User: How can a nanobody grip a Pedobacter hydrolase at a site where greasy helical side chains lie among lysines and polar loops?

Target: MKKSLLLFCFVVLFAASGKSQTIPVKYQELLKKMVANKTSDQLIGFAKTLIGIPYRYASSNPAIGFDCSGFVSYVFHNFGVNVPRSSTEFNQAGTPVKLENAKVGDVLIFTGTNPRKRVVGHVGIIADIEGDTIKFIHSTSGKAHGVTVTTLNPYYKSRLMRAVSIL

Starting nanobody: QVQLQESGGGLVQAGGSLRLSCAASGRTDSIKIMGWFRQAPGKEREFVAAILWIAGNTNYADSVKGRFTISRDNAKNTVYLQMNSLKPEDTAVYYCAALEVFPGLELYDYWGQGTQVTVSS

Computed backbone of the complex, before any changes:
């Protein structure tokens, strides 16, 4: 005799009360993004004030110059954000992102000048995204010999290892 | 620790305007965002507008873009919602909210008691 189907005690699952002091989750993400996006803009604005400071091996001192990761660490530390000092440690920093999903303030990690040797040799910060065009700010020992903005062209794309989001 | 007091609600005819105010008091030093939400009877509370407390950047719900403007008076610790071209569907209780944002993106939110806006045809 199968007569147990008439005793459905529906567990009343508690939705958050109508007087909840908690912002709904979908709006929490919107508001967090507003804060994060503003921080990225301020960080890049600061980084651009450093354009023209010369390249200096193993330095993070703006008075004498920057190496690639010394520049990146100086910029992030100015905003109270802890990041590695060495470029090789950036592989383990932050959250990996696909380049198509990257945003202003994300860090680009590159090989050295030989793109076939897949070892970290350079880093920079995404400064601008306009359509498919990405520009990044970095301290380079190349032609500019210092802090400059560079387009992510085919040469730098060939050296690209990953993008990471730190903010 | 943060108290919010809304004012400026009321009854207005469609096409009219209202200006809501929200005065913040208490420990306001940690507030990152001020904003407005609304709740119509039988509906969920929905976002209307937000402003970054220091930077002044704004965001709006699509349903109010071009009609509503959020602004801030730093000296008075007050945010405003200027509501123009009001429609009957804007009828709701309007709530002021203030948000602290801590490291790790933890949100702590404070709410006012709400002010009624009624738009008649």
């Amino acid at each position: 005799m199968k007569k147990s189907l008439l005793l459905f005690c529906f567990v009343v699952l508690f939705a958050a009360s109508g007087k909840s002091q908690t912002i709904p989750v979908k709006y929490q993400e919107l508001l967090k993004k507003m804060v994060a996006n503003k921080t990225s803009d301020q960080l890049i604005g600061f980084a651009k004030t450093l354009i023209g400071i010369p390249y200096r091996y193993a330095s993070s001192n703006p008075a004498i110059g920057f190496d690639c990761s010394g520049f990146v660490s100086y910029v992030f530390h100015n905003f109270g954000v802890n990041v590695p000092r060495s470029s090789t440690e950036f592989n383990q920093a932050g959250t990996p992102v696909k380049l198509e999903n990257a945003k202003v303030g994300d860090v680009l990690i590159f090989t050295g000048t030989n793109p076939r040797k897949r070892v970290v040799g350079h880093v920079g910060i995404i400064a601008d995204i306009e359509g498919d065009t990405i520009k990044f700010i970095h301290s380079t020992s190349g032609k500019a010999h210092g802090v400059t903005v560079t387009t992510l062209n085919p040469y730098y794309k060939s050296r690209l290892m990953r993008a990471v989001s730190i903010l | 620790q943060v108290q919010l007091q809304e004012s400026g609600g009321g009854l207005v005819q469609a096409g009219g305007s209202l200006r809501l105010s929200c005065a913040a008091s208490g420990r306001t030093d940690s507030i990152k965002i001020m904003g407005w939400f609304r709740q119509a009877p039988g509906k969920e509370r929905e976002f209307v507008a937000a402003i970054l407390w220091i930077a002044g950047n704004t965001n709006y719900a699509d349903s109010v873009k071009g009609r509503f403007t959020i602004s801030r008076d730093n000296a008075k610790n007050t945010v405003y919602l200027q509501m123009n071209s009001l429609k009957p569907e804007d009828t709701a209780v309007y709530y002021c909210a203030a948000l602290e944002v801590f490291p790790g993106l933890e949100l702590y939110d404070y709410w006012g008691q709400g002010t009624q806006v009624t738009v008649s045809s």

Reply: It must cover the hydrocarbon without leaving polar groups buried and unpaired. All structures and binding changes here are computed, not measured. Numbering runs sequentially along each chain, not by an antibody scheme.

User: Binder N57, in CDR2, grazes target M34 and K38. Would binding be better or worse after N to R at position 57?

Reply: Worse, by prediction. The candidate has no reliable placement, so contacts cannot explain why.

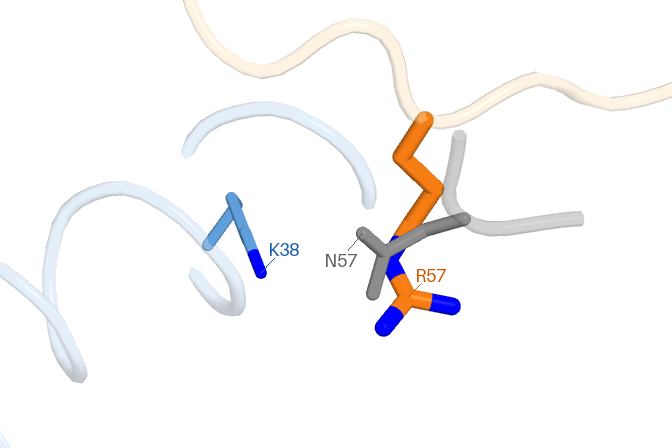
N to R at position 57 beside target K38, with the old side chain gray, the new orange and target residues blue. In every panel, a dashed line is a polar contact in that particular model; the description keeps to bonds found in a majority of the models.

User: N59, also in CDR2, rests against target L30 and M34. Does binding go down with N to L at position 59?

Reply: Yes, predicted binding goes down. Leucine looks suited to those greasy neighbours, but no dependable bound structure emerges.

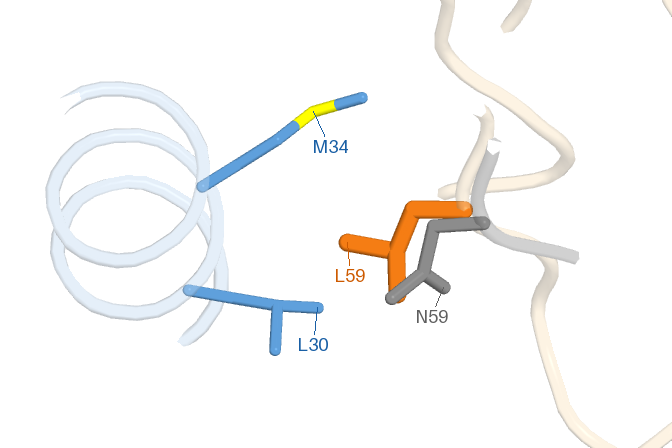
N to L at position 59, with target L30 and M34.

User: Does N to Y at position 59, facing the same pair, disrupt association?

Reply: Yes, modelled association suffers, and placement is again uncertain. Both replacements are bulkier and less polar, so asparagine's size or polarity may matter.

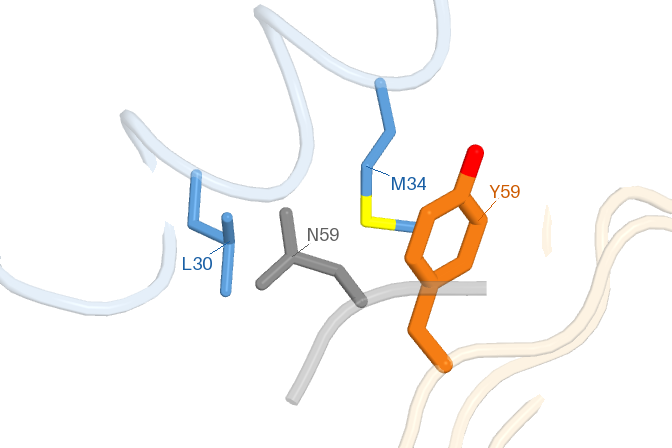
N to Y at position 59, with target L30 and M34.

User: Y108, in CDR3, has no lasting target contact. Is binding preserved, improved or reduced by Y to K at position 108?

Reply: Greatly improved, in the prediction, making this the running best. Lysine finds no steady partner either, but the nanobody shifts. Binder S30 now hydrogen-bonds through its backbone to target N82, and binder K32 bonds and packs with target H77. Binder I33 and L52 leave target V35, and L52 also leaves target K38. The benefit seems indirect, perhaps through loop shape.

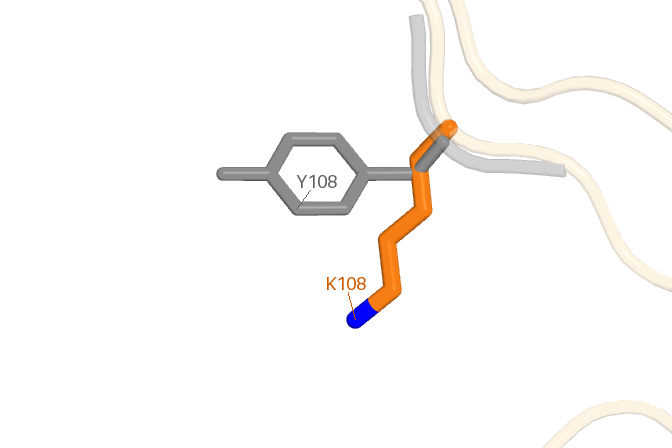
Y to K at position 108, with the old binder overlaid on the new pose and no target residue close enough to draw.

User: G104, in CDR3, shares a backbone hydrogen bond with target I166. Is G to N at position 104 a downgrade from the running best?

Reply: No, a predicted upgrade, and it carries forward. The backbone bond stays, and asparagine adds a hydrogen bond to target T95, probably anchoring the loop more firmly.

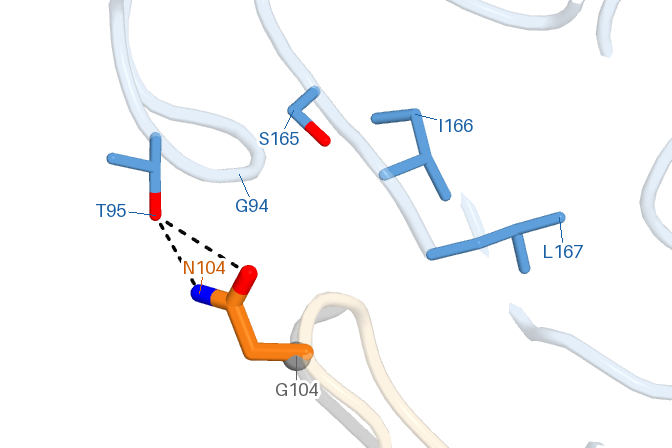
G to N at position 104, with target G94, T95 and I166.

User: D109, in CDR3, touches target I23 and hydrogen-bonds to its backbone. Summarise the consequence of D to A at position 109.

Reply: Essentially unaltered predicted binding, so D109 stays. Alanine keeps the packing without the bond. Binder E44 gains a salt bridge to target K26, and binder L107 replaces L99 against target L31. The lost bond may be dispensable or compensated.

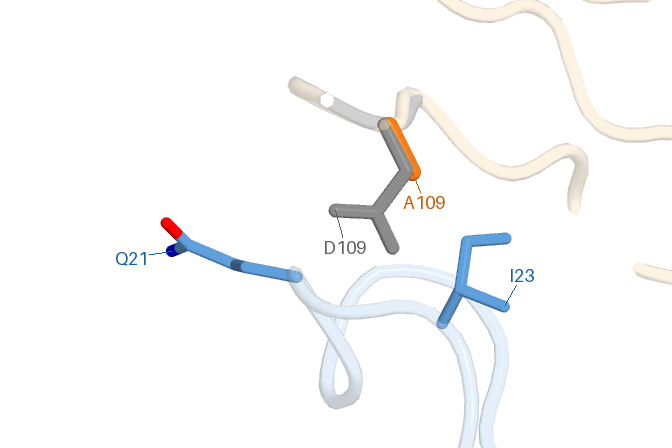
D to A at position 109, overlaid on the new pose, with target Q21 and I23.

User: Binder N57 now only brushes target M34. Is binding better or worse after N to F at position 57?

Reply: Worse, as modelled. The ring lies against target K38, but binder L99 loses target L31. Since arginine also fares poorly, bulk here may unsettle the fit.

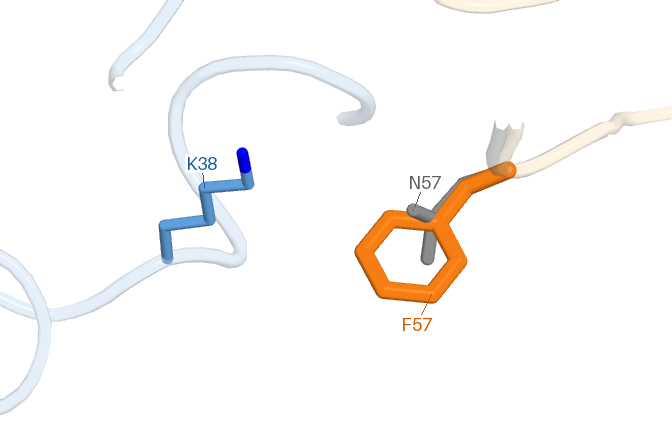
N to F at position 57, overlaid on the new pose, with target K38.

User: S30, in CDR1, bonds through its backbone to target N82. Does binding fall with S to I at position 30?

Reply: Yes, it is expected to fall. Isoleucine merely skims N82 and the bond disappears, suggesting that a larger side chain displaces the backbone.

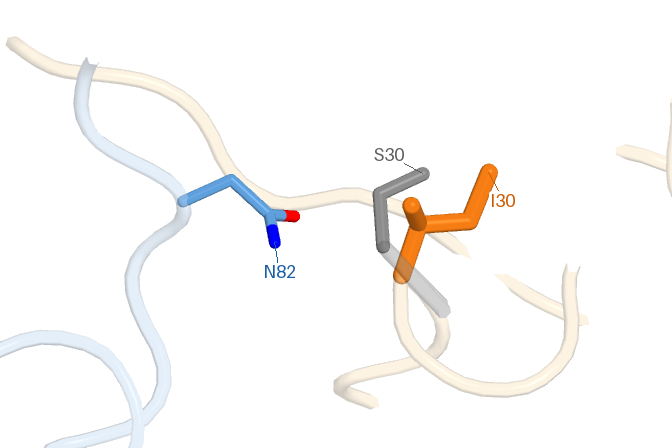
S to I at position 30, with target N82.

User: P103, in CDR3, sits against target I166. Does P to L at position 103 disrupt association?

Reply: Yes, severely, in the model. Leucine meets target V81 instead. Binder N57 gains target K38, but binder S30 and F102 lose their contacts with target N82, and binder K32 stops packing against target H77. Proline's ring may hold the loop in a shape that supports these contacts.

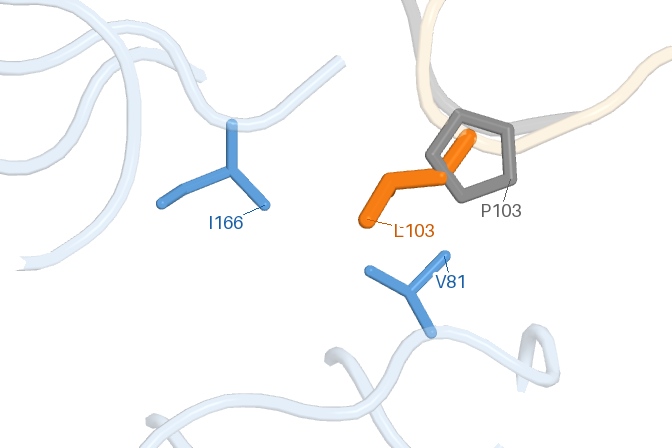
P to L at position 103, overlaid on the new pose, with target V81 and I166.

User: Returning to binder S30 and its bond to target N82, is binding preserved, improved or reduced by S to R at position 30?

Reply: Sharply reduced, by prediction. Arginine has no stable partner, and the nanobody moves. Binder K32 loses target H77 and G80, while CDR2 gains contacts with target V35 and K38. As with isoleucine, extra size may prevent the backbone bond.

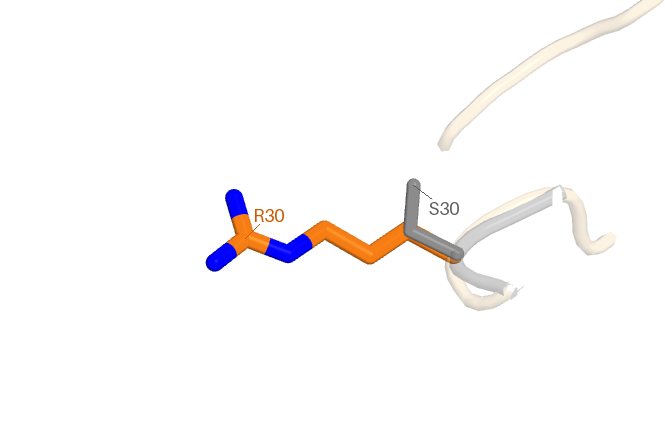
S to R at position 30, overlaid on the new pose, with no target residue close enough to draw.

User: Binder K32, in CDR1, hydrogen-bonds to target H77 and lies against H77, G80 and N82. Is K to G at position 32 a downgrade?

Reply: No, a computed upgrade, and the new running best. Glycine hardly reaches target G80, but binder L52 regains target V35 and K38, and binder N57 hydrogen-bonds to that lysine. Removing a long side chain may let CDR2 settle onto the helix, outweighing the lost contacts.

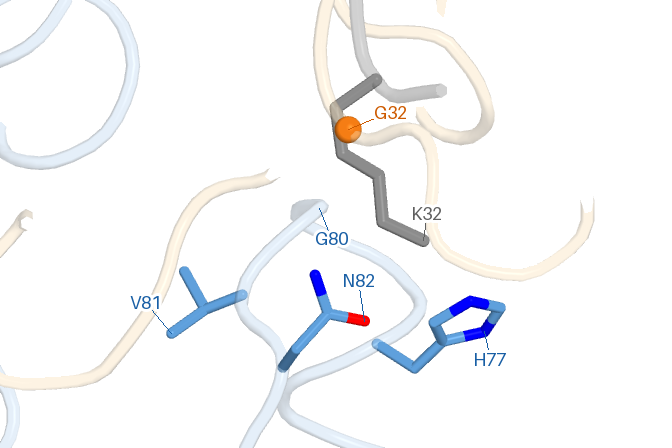
K to G at binder position 32, with target H77, G80, V81 and N82.

User: Binder P103 now nestles among target V83, A93 and I166. Summarise the effect of P to N at position 103.

Reply: Much weaker predicted binding. Asparagine keeps A93 and forms a backbone bond with target N82, but loses V83 and I166. With greasy and polar replacements both faring badly, proline's shape and rigidity probably matter.

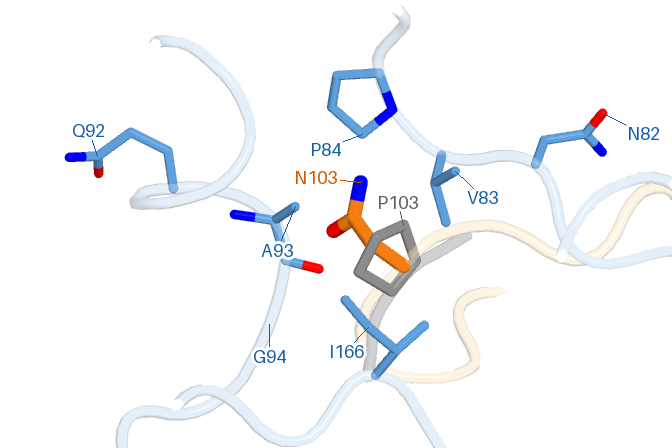
P to N at position 103, with target N82, V83, A93 and I166.

User: L107, in CDR3, leans on target Q28 and K32. Would binding be better or worse after L to P at position 107?

Reply: Far worse, in the prediction, with no trustworthy placement to inspect. Proline may distort the backbone while removing leucine's reach.

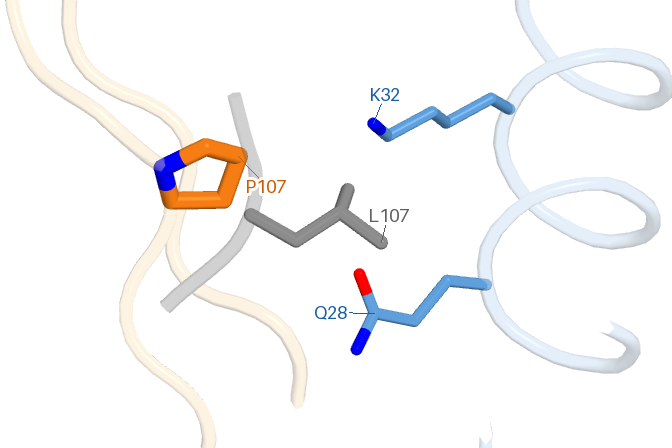
L to P at position 107, overlaid on the earlier pose, with target Q28 and K32.

User: L52, in CDR2, covers target M34, V35 and K38. Does binding drop with L to F at position 52?

Reply: No, it is predicted to stay about level, so leucine remains. The ring adds target F79, and binder E46 meets target Y27. Binder I33 trades target L31 for M34, and binder N57 loses its bond to target K38. Gains and losses apparently cancel.

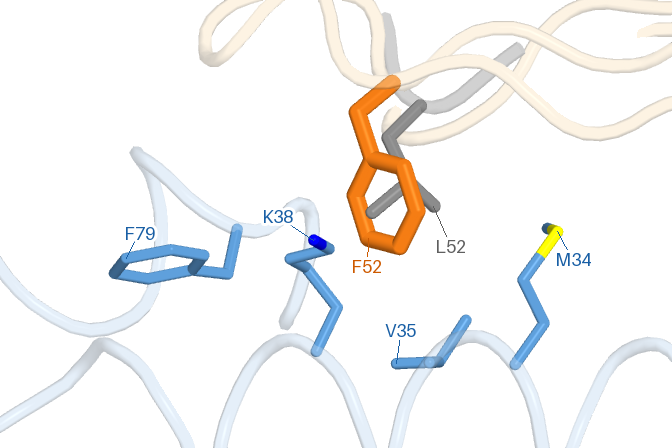
L to F at position 52, with target M34, V35, K38 and F79.

User: L105, in CDR3, contacts target K32, V35 and L167. Does L to Y at position 105 disrupt association?

Reply: Yes, modelled association is badly disrupted. Tyrosine exchanges target V35 for A36. Binder W111 gains target T22, but binder P103 loses target V83, and target K38 loses its packing with binder L52 and its bond to N57. The larger ring probably fits poorly, disturbing both loops.

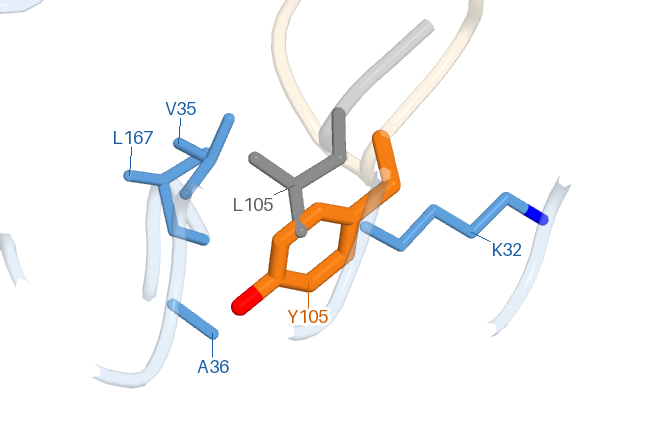
L to Y at position 105, with target K32, V35, A36 and L167.

User: Which candidate is best overall?

Reply: The one combining Y to K at position 108, G to N at position 104 and K to G at position 32, predicted to bind far better than the start.

Its sequence: QVQLQESGGGLVQAGGSLRLSCAASGRTDSIGIMGWFRQAPGKEREFVAAILWIAGNTNYADSVKGRFTISRDNAKNTVYLQMNSLKPEDTAVYYCAALEVFPNLELKDYWGQGTQVTVSS

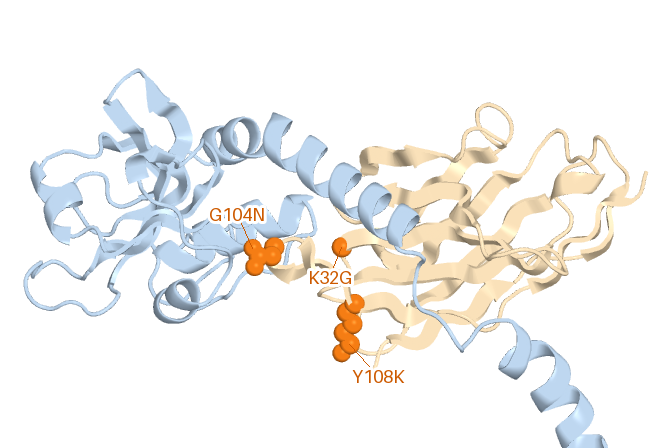
The final complex, with the target pale blue, the binder pale orange and changed side chains as orange spheres.

User: What does this target want from a binder?

Reply: The predictions favor hydrophobic cover from binder I33, F37, F47, L52, L99, V101, L105 and L107 along the target's I23 to K38 stretch. Beside that, they favor backbone hydrogen bonds to target N82 and I166, proline at binder position 103, and asparagine at 104 to reach target T95.

Elsewhere on the binder, they prefer small residues at 30 and 32, asparagine at 57 and 59, and lysine over tyrosine at 108. They tolerate phenylalanine at 52 and alanine at 109, but argue against added bulk at 30, 57, 59 or 105, replacing P103, or putting proline at 107.